Mutations in an antibody Fv modelled against a Pseudomonas DUF1987 protein

The target was a DUF1987 domain-containing protein from an unclassified Pseudomonas, possibly a single domain of it. The site comprised helical surface and neighbouring loops. All structures and binding outcomes here were computed predictions; none was measured.

Target sequence: MENFYIEATATSPEVDFRFDQNLLAMKGESYPENAAAFYAPIVQQLREYLGSREDAQITANIALAYFNSSSTKMLFSIFDALDQAAQMGNRVEVNWYHDEEDETIFEFGEELKADFTAIIFNDHAIAS

Starting Fv: VH: QVQLVQSGAEVKKPGASVKVSCKASGYTFTDSWMHWVRQAPGQRPEWMGWINPFSGKAKYSQKFQDRVNLTRDTSASTVFMELINLRFEDTAIYYCIRGKDIDPWGQGTLVTVSS VL: EIVLTQSPLSLPVTLGQPASISCRSSQDKADSDGYILRNWFQQRPGQSPRRLIYKESNRDSGVPDRFSGSGSGTDFTLRISRVEAEDIGVYYCMQLQKGPLTFGQGTRLEIK

The predicted pose of the binder on its target:
Amino acid sequence: MENFYIEATATSPEVDFRFDQNLLAMKGESYPENAAAFYAPIVQQLREYLGSREDAQITANIALAYFNSSSTKMLFSIFDALDQAAQMGNRVEVNWYHDEEDETIFEFGEELKADFTAIIFNDHAIAS
Amino acid sequence: QVQLVQSGAEVKKPGASVKVSCKASGYTFTDSWMHWVRQAPGQRPEWMGWINPFSGKAKYSQKFQDRVNLTRDTSASTVFMELINLRFEDTAIYYCIRGKDIDPWGQGTLVTVSS
Amino acid sequence: EIVLTQSPLSLPVTLGQPASISCRSSQDKADSDGYILRNWFQQRPGQSPRRLIYKESNRDSGVPDRFSGSGSGTDFTLRISRVEAEDIGVYYCMQLQKGPLTFGQGTRLEIK
């Protein structure tokens, strides 16, 4: 399965899925005009990759400085896929990066952590 | 509302095969793995295997791996469990179960093997 | 590989009295190198199993608050604070680990 890359824009994050290294990354801001259209190929690639892995150690680094409500729904879909892969025997570690002063992003991370208990969720507050 | 609706009861002779369907609704079919278990009269549920409806990849318990086959039809949101070379001890209620937090169960399909 | 042992297997209870069902896993949760899910199910006569408790202690939607769950290490427990007539049935513990499901033997709850 080939690695998957999307270049960041002003309104959508960089997506860098290095499937050959079990390393997944998303970085930037997310408020695309059509969140479903932007995230559909991302979720499809992610589910194909995760379905092909057994006993793998997978790291996801998520560094979104901002995301809107429609992107929030897509993040739940991404975390659901990661959580199911963890339930089925993979070790899935998620690093959640946020500005230390951004309580909204921190609190959303706490919702994800509470909802998706099979992943290993690490919160990272960053000084800006 | 998430629902799993299974095909109706079957009566089979020893040596025959059976194919039970499980139609999913109320969620995105390919987003969750599907388990199959059976429950013989008076016995605990027994795990048979799972299928990933997205890829079609399946895994089976060692007990059943030679006789069970799990498939899916994504356009119909349906999983199928086929059990071949039926024996009297295969008489049981067969259940599909959505894998996400193991809920819900289908209503069950009674398969009776008799001569 | 994983074995769940329920105790007791038969549980006659007087209406209004408490009931407790324990389940012991052959796999210590602390020794696992992966995710373990532990649920409790109720099976009334002629029905499919119904989830009562998931993740050891979370009550499912619509389950009365007289049902509670707890667990640690190898043991997890279902408690009913006051048994009602509608609670008659068989109760199963379950553990998921790396895909396969394992069930306990079942506990038959009856009103004496």

Binder residues are labelled VH or VL and numbered sequentially along each chain, not by an antibody scheme. Unlabelled residues belong to the target. Each variant was compared with the parent, the best design up to that point.

1. With VH p.Phe54Tyr in place, predicted binding was weaker than the parent's. In CDR-H2, VH Phe54 had rested against Gln44, Arg47 and Glu48. Tyrosine kept those contacts and hydrogen-bonded to Gln44, while VH Ser32 gained a bond to Gln84. The added bonds did not explain the decline, though desolvating the hydroxyl may have been costly.

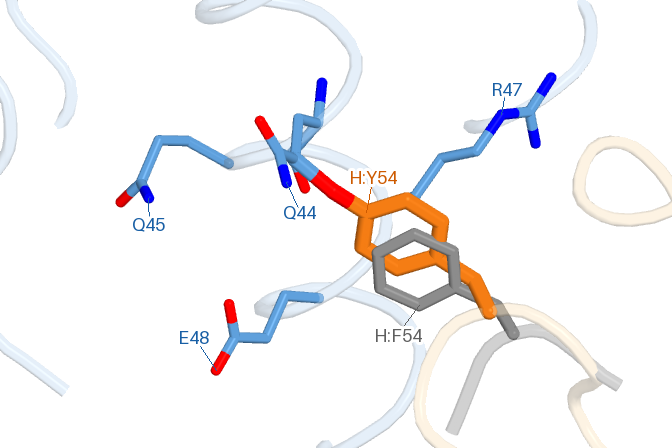
VH p.Phe54Tyr beside Gln44, Arg47 and Glu48, with the old side chain gray, the new one orange and target residues blue. Only one of the repeated predictions is pictured each time, with dashes for its possible hydrogen bonds; only those that persist from model to model count as bonds in the text.

2. Relative to the parent, VH p.Asp31Thr with VL p.Tyr35Arg sharply lowered predicted affinity. VH Asp31 (CDR-H1) had formed a salt bridge with Arg47, and VL Tyr35 (CDR-L1) had lain against Gln87, Thr117 and Ala118. The variant could not be docked reliably. Losing the charge, the ring or both may have been responsible.

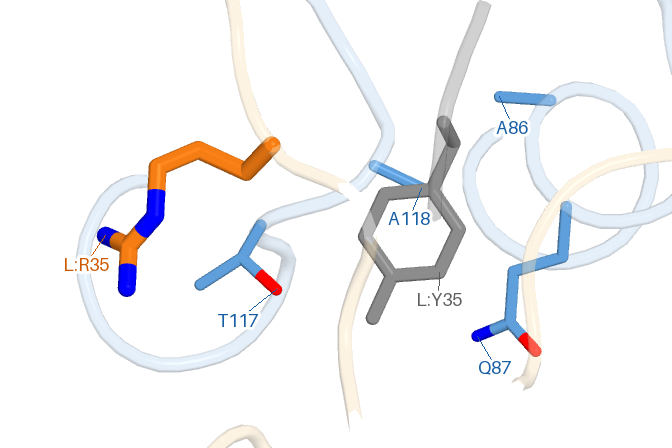
VL p.Tyr35Arg near Gln87, Thr117 and Ala118, with the variant superposed on the parent's pose.

3. Under VL p.Leu96Tyr, the modelled interaction was strongly disfavoured. The CDR-L3 leucine had only grazed Gln87, yet tyrosine left the binding mode uncertain. A bulky, rigid ring may not have fitted there.

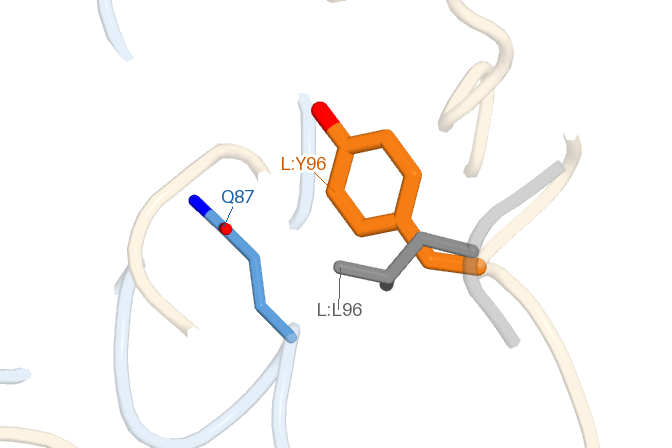
VL p.Leu96Tyr beside Gln87.

4. VH p.Asn52Ser was examined, and predicted binding was diminished. The CDR-H2 asparagine had brushed Gly51, whereas the shorter serine made no persistent target contact. So light a contact explained little; the amide may also have supported the loop.

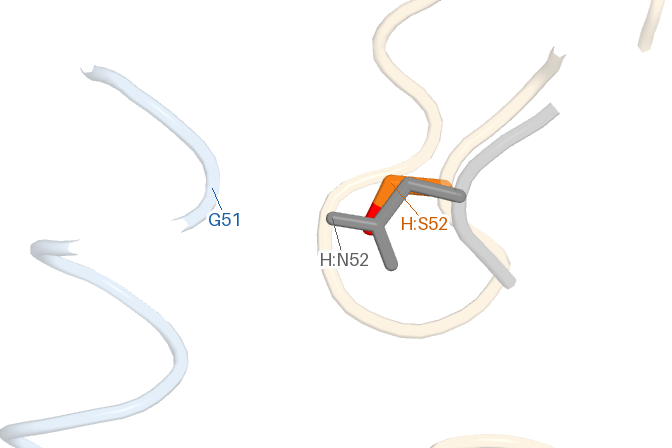
VH p.Asn52Ser near Gly51.

5. With VL p.Gly99Phe, computed binding was weaker than the parent's. This CDR-L3 glycine had lightly contacted Gln87 and Met88, and phenylalanine settled against Met88. VH Ser32 and VH Lys100 gained contacts with Gln84, and VH His35 with Met88, but VL Lys98 lost Gly89. Accommodating the ring may have displaced the loop.

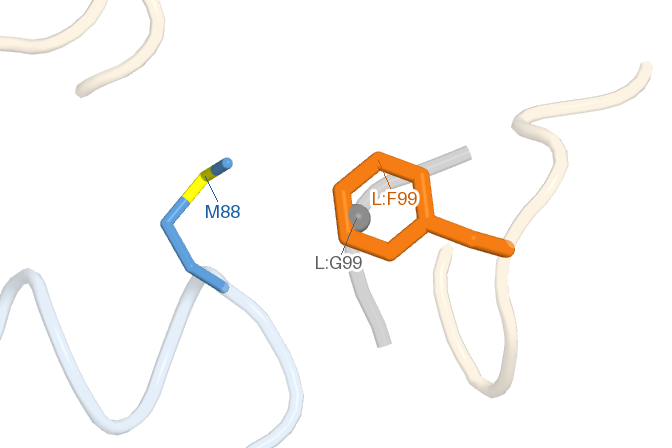
VL p.Gly99Phe beside Met88, with the parent superposed on the new pose.

6. Against the parent, VH p.Phe54Leu with VL p.Lys98Leu lowered predicted affinity. VH Leu54 retained Arg47 and Glu48 but no longer reached Gln44. VL Leu98 still met Gly89 but lacked lysine's charge. Either change could have accounted for the result.

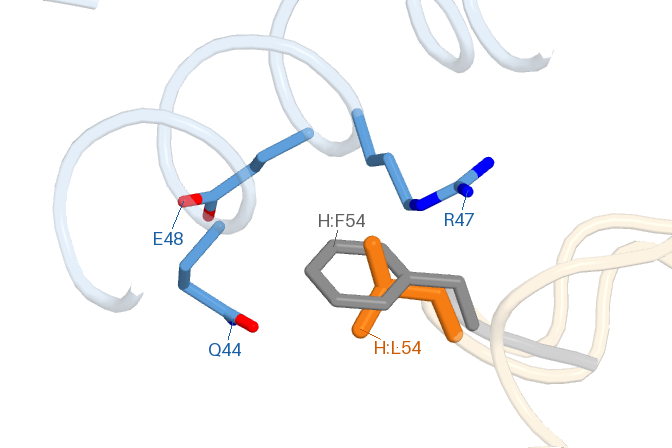
VH p.Phe54Leu beside Gln44, Arg47 and Glu48.

7. Under VH p.Ser55Asn, the interaction was predicted to be favoured. The CDR-H2 serine had had no regular target partner, while asparagine just reached Gly51. Later models showed it hydrogen-bonding to that residue's backbone, a plausible source of the gain. This variant became the parent.

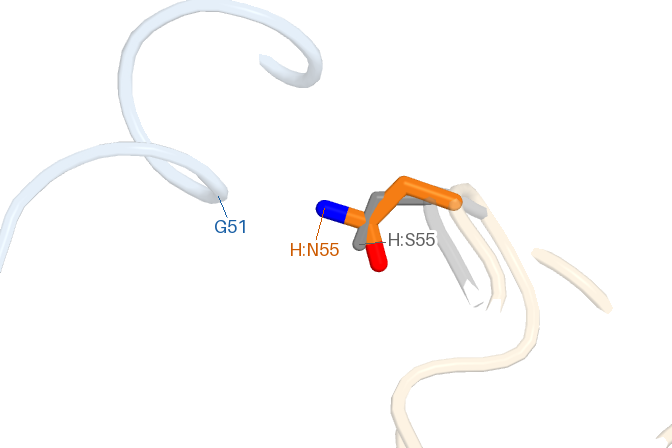
VH p.Ser55Asn near Gly51.

8. VL p.Tyr35Asp and VL p.Lys98His were examined together, and predicted binding was greatly diminished. Aspartate still touched Thr117 but lost tyrosine's hydrogen bond to it and the contacts with Gln87 and Ala118. Histidine gave up the parent's salt bridge to Asp55 and only skimmed Ala86, Gln87 and Gly89. New backbone hydrogen bonds, from VH Trp33 to Gln84 and VL Gly99 to Gln87, apparently could not compensate. The mutations' separate costs were unknown.

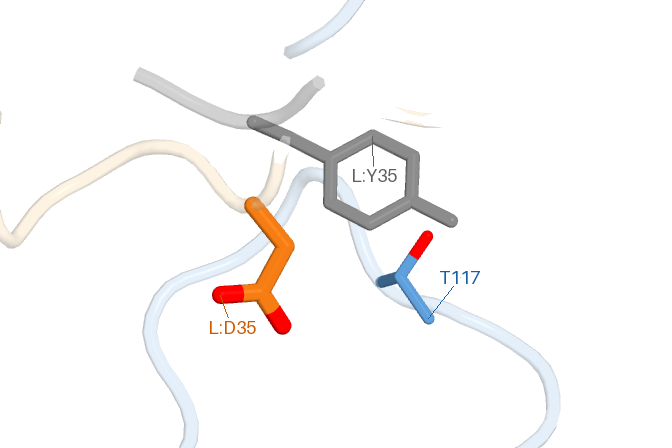
VL p.Tyr35Asp beside Thr117, with the parent superposed on the new pose.

9. With VH p.Lys57Arg in place, modelled binding was about the same as the parent's. Arginine preserved the salt bridge from CDR-H2 to Glu54 and added a hydrogen bond to the Gly51 backbone. Either cation seemed adequate, and lysine was kept.

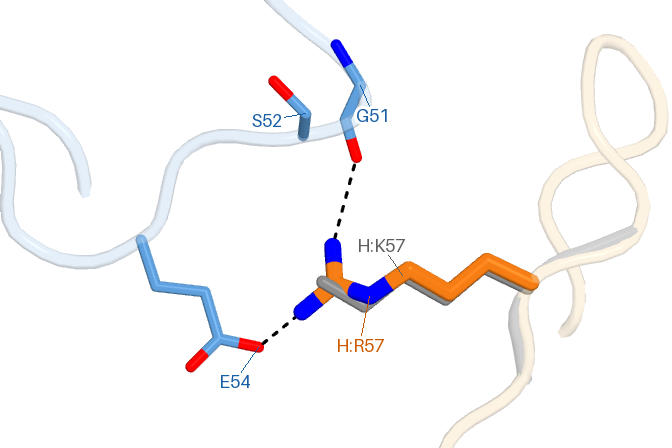
VH p.Lys57Arg near Gly51, Ser52 and Glu54.

10. From the parent's baseline, VL p.Asp31Lys with VL p.Leu96Met raised predicted affinity. Neither residue at VL position 31 (CDR-L1) engaged the target consistently, whereas methionine made fuller contact with Gln87 than leucine had. Its flexible chain may have fitted where tyrosine apparently did not, although the charge reversal could also have helped on this acidic target. Both mutations were carried forward.

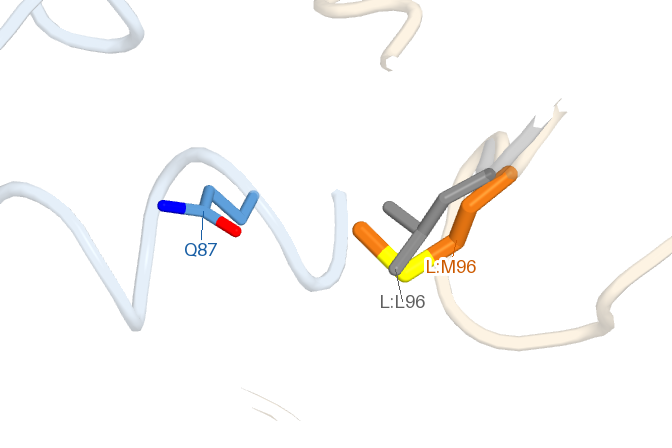
VL p.Leu96Met beside Gln87.

11. Under VH p.Trp33Tyr, the computed interaction was favoured. The CDR-H1 tryptophan had contacted Gln84, Gln87 and Met88. Tyrosine kept Gln84 and Met88, released Gln87 and hydrogen-bonded to Gln84 through its own backbone. The smaller ring perhaps let the loop sit better against the helix. This variant became the parent.

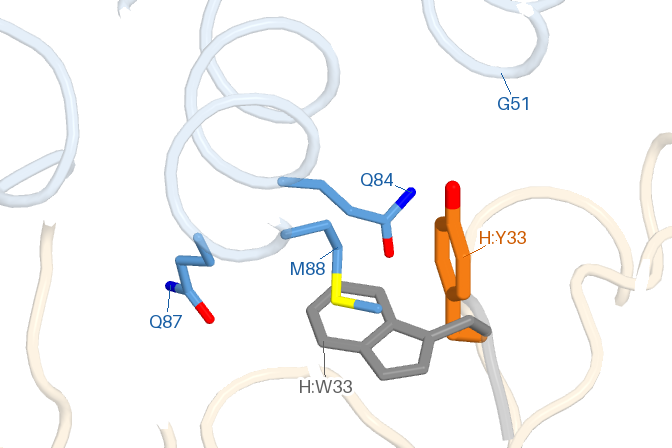
VH p.Trp33Tyr among Gly51, Gln84, Gln87 and Met88.

12. VH p.Asn55Ile and VH p.Asp101Phe were examined together, and predicted binding was essentially unaffected. Isoleucine exchanged the hydrogen bond to the Gly51 backbone for packing with Glu48 and Gly51. In CDR-H3, phenylalanine likewise replaced a hydrogen bond to Gln87 with packing. VH Lys100 lost its salt bridge to Asp80, and VL Tyr35 lost Thr117. Nonpolar gains may have offset these losses; the parent was retained.

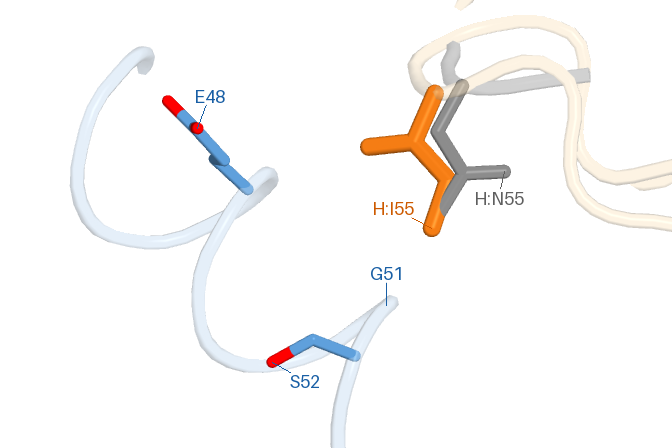
VH p.Asn55Ile near Glu48, Gly51 and Ser52.

13. With VH p.Ser32Lys, expected binding roughly matched the parent's. The CDR-H1 serine had made marginal contact with Gln84. Lysine formed a salt bridge with Asp80, while VH Lys100 gained packing with Asp80 and Asp83 and a salt bridge to the latter. Desolvation may have cancelled the benefit, and serine was kept.

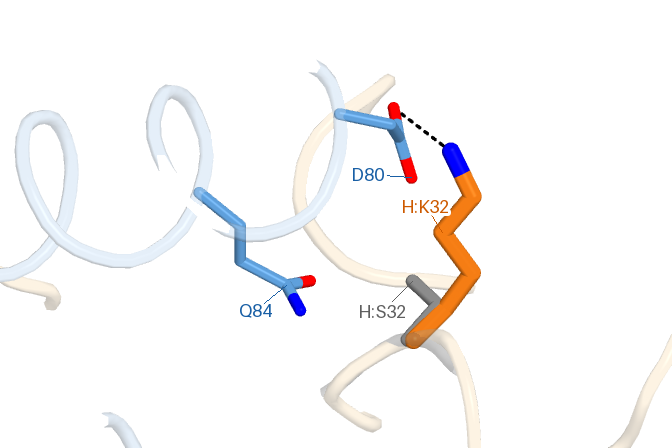
VH p.Ser32Lys near Asp80 and Gln84.

14. Relative to the parent, VH p.Ser32Asp left predicted affinity near baseline. Aspartate brought a like charge close to Asp80. The hydrogen bonds from VH Tyr33 to Gln84 and VL Tyr35 to Thr117 disappeared, as did VL Met96's contact with Gln87. The contacts did not explain this tolerance, and the mutation was not adopted.

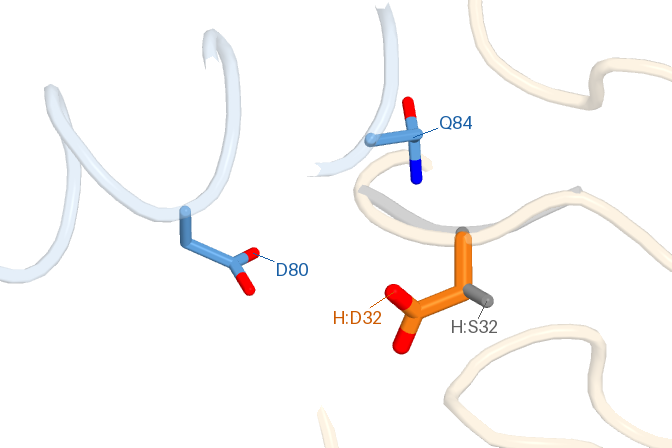
VH p.Ser32Asp near Asp80 and Gln84.

The best design was variant 11, carrying VH p.Trp33Tyr, VH p.Ser55Asn, VL p.Asp31Lys and VL p.Leu96Met. Its predicted binding far exceeded that of the starting Fv, and its interface was modelled with confidence.

Final Fv: VH: QVQLVQSGAEVKKPGASVKVSCKASGYTFTDSYMHWVRQAPGQRPEWMGWINPFNGKAKYSQKFQDRVNLTRDTSASTVFMELINLRFEDTAIYYCIRGKDIDPWGQGTLVTVSS VL: EIVLTQSPLSLPVTLGQPASISCRSSQDKAKSDGYILRNWFQQRPGQSPRRLIYKESNRDSGVPDRFSGSGSGTDFTLRISRVEAEDIGVYYCMQMQKGPLTFGQGTRLEIK

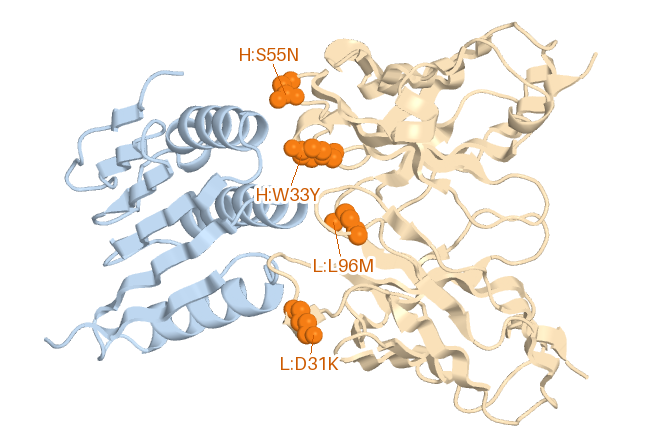
The final complex, with the target pale blue, the binder pale orange and side chains differing from the start as orange spheres.

Overall, the predictions favoured aromatic contacts with the helices, accompanied by complementary charges. Phenylalanine was preferred at VH 54, over Gln44, Arg47 and Glu48, and tyrosine at VH 33, against Gln84 and Met88, with VH Trp50 also covering Met88. VL Tyr35 spanned Gln87, Thr117 and Ala118. VH Asn55 suited the Gly51 backbone, and VL Met96 accompanied a gain beside Gln87.

The final model paired VH Asp31 with Arg47, VH Lys57 and VH Lys59 with Glu54, VH Lys100 with Asp80, and VL Lys98 with Asp55. Arginine served equally at VH 57, and VH 32 tolerated either charge.

The predictions argued against the rings tried at VL 96 and VL 99, a hydroxyl on VH Phe54, and shortening VH Asn52. Replacing VL Tyr35, VL Lys98 or VH Asp31 also looked risky, although each was changed only alongside another mutation. Extra hydrogen bonds or salt bridges did not reliably improve predicted binding.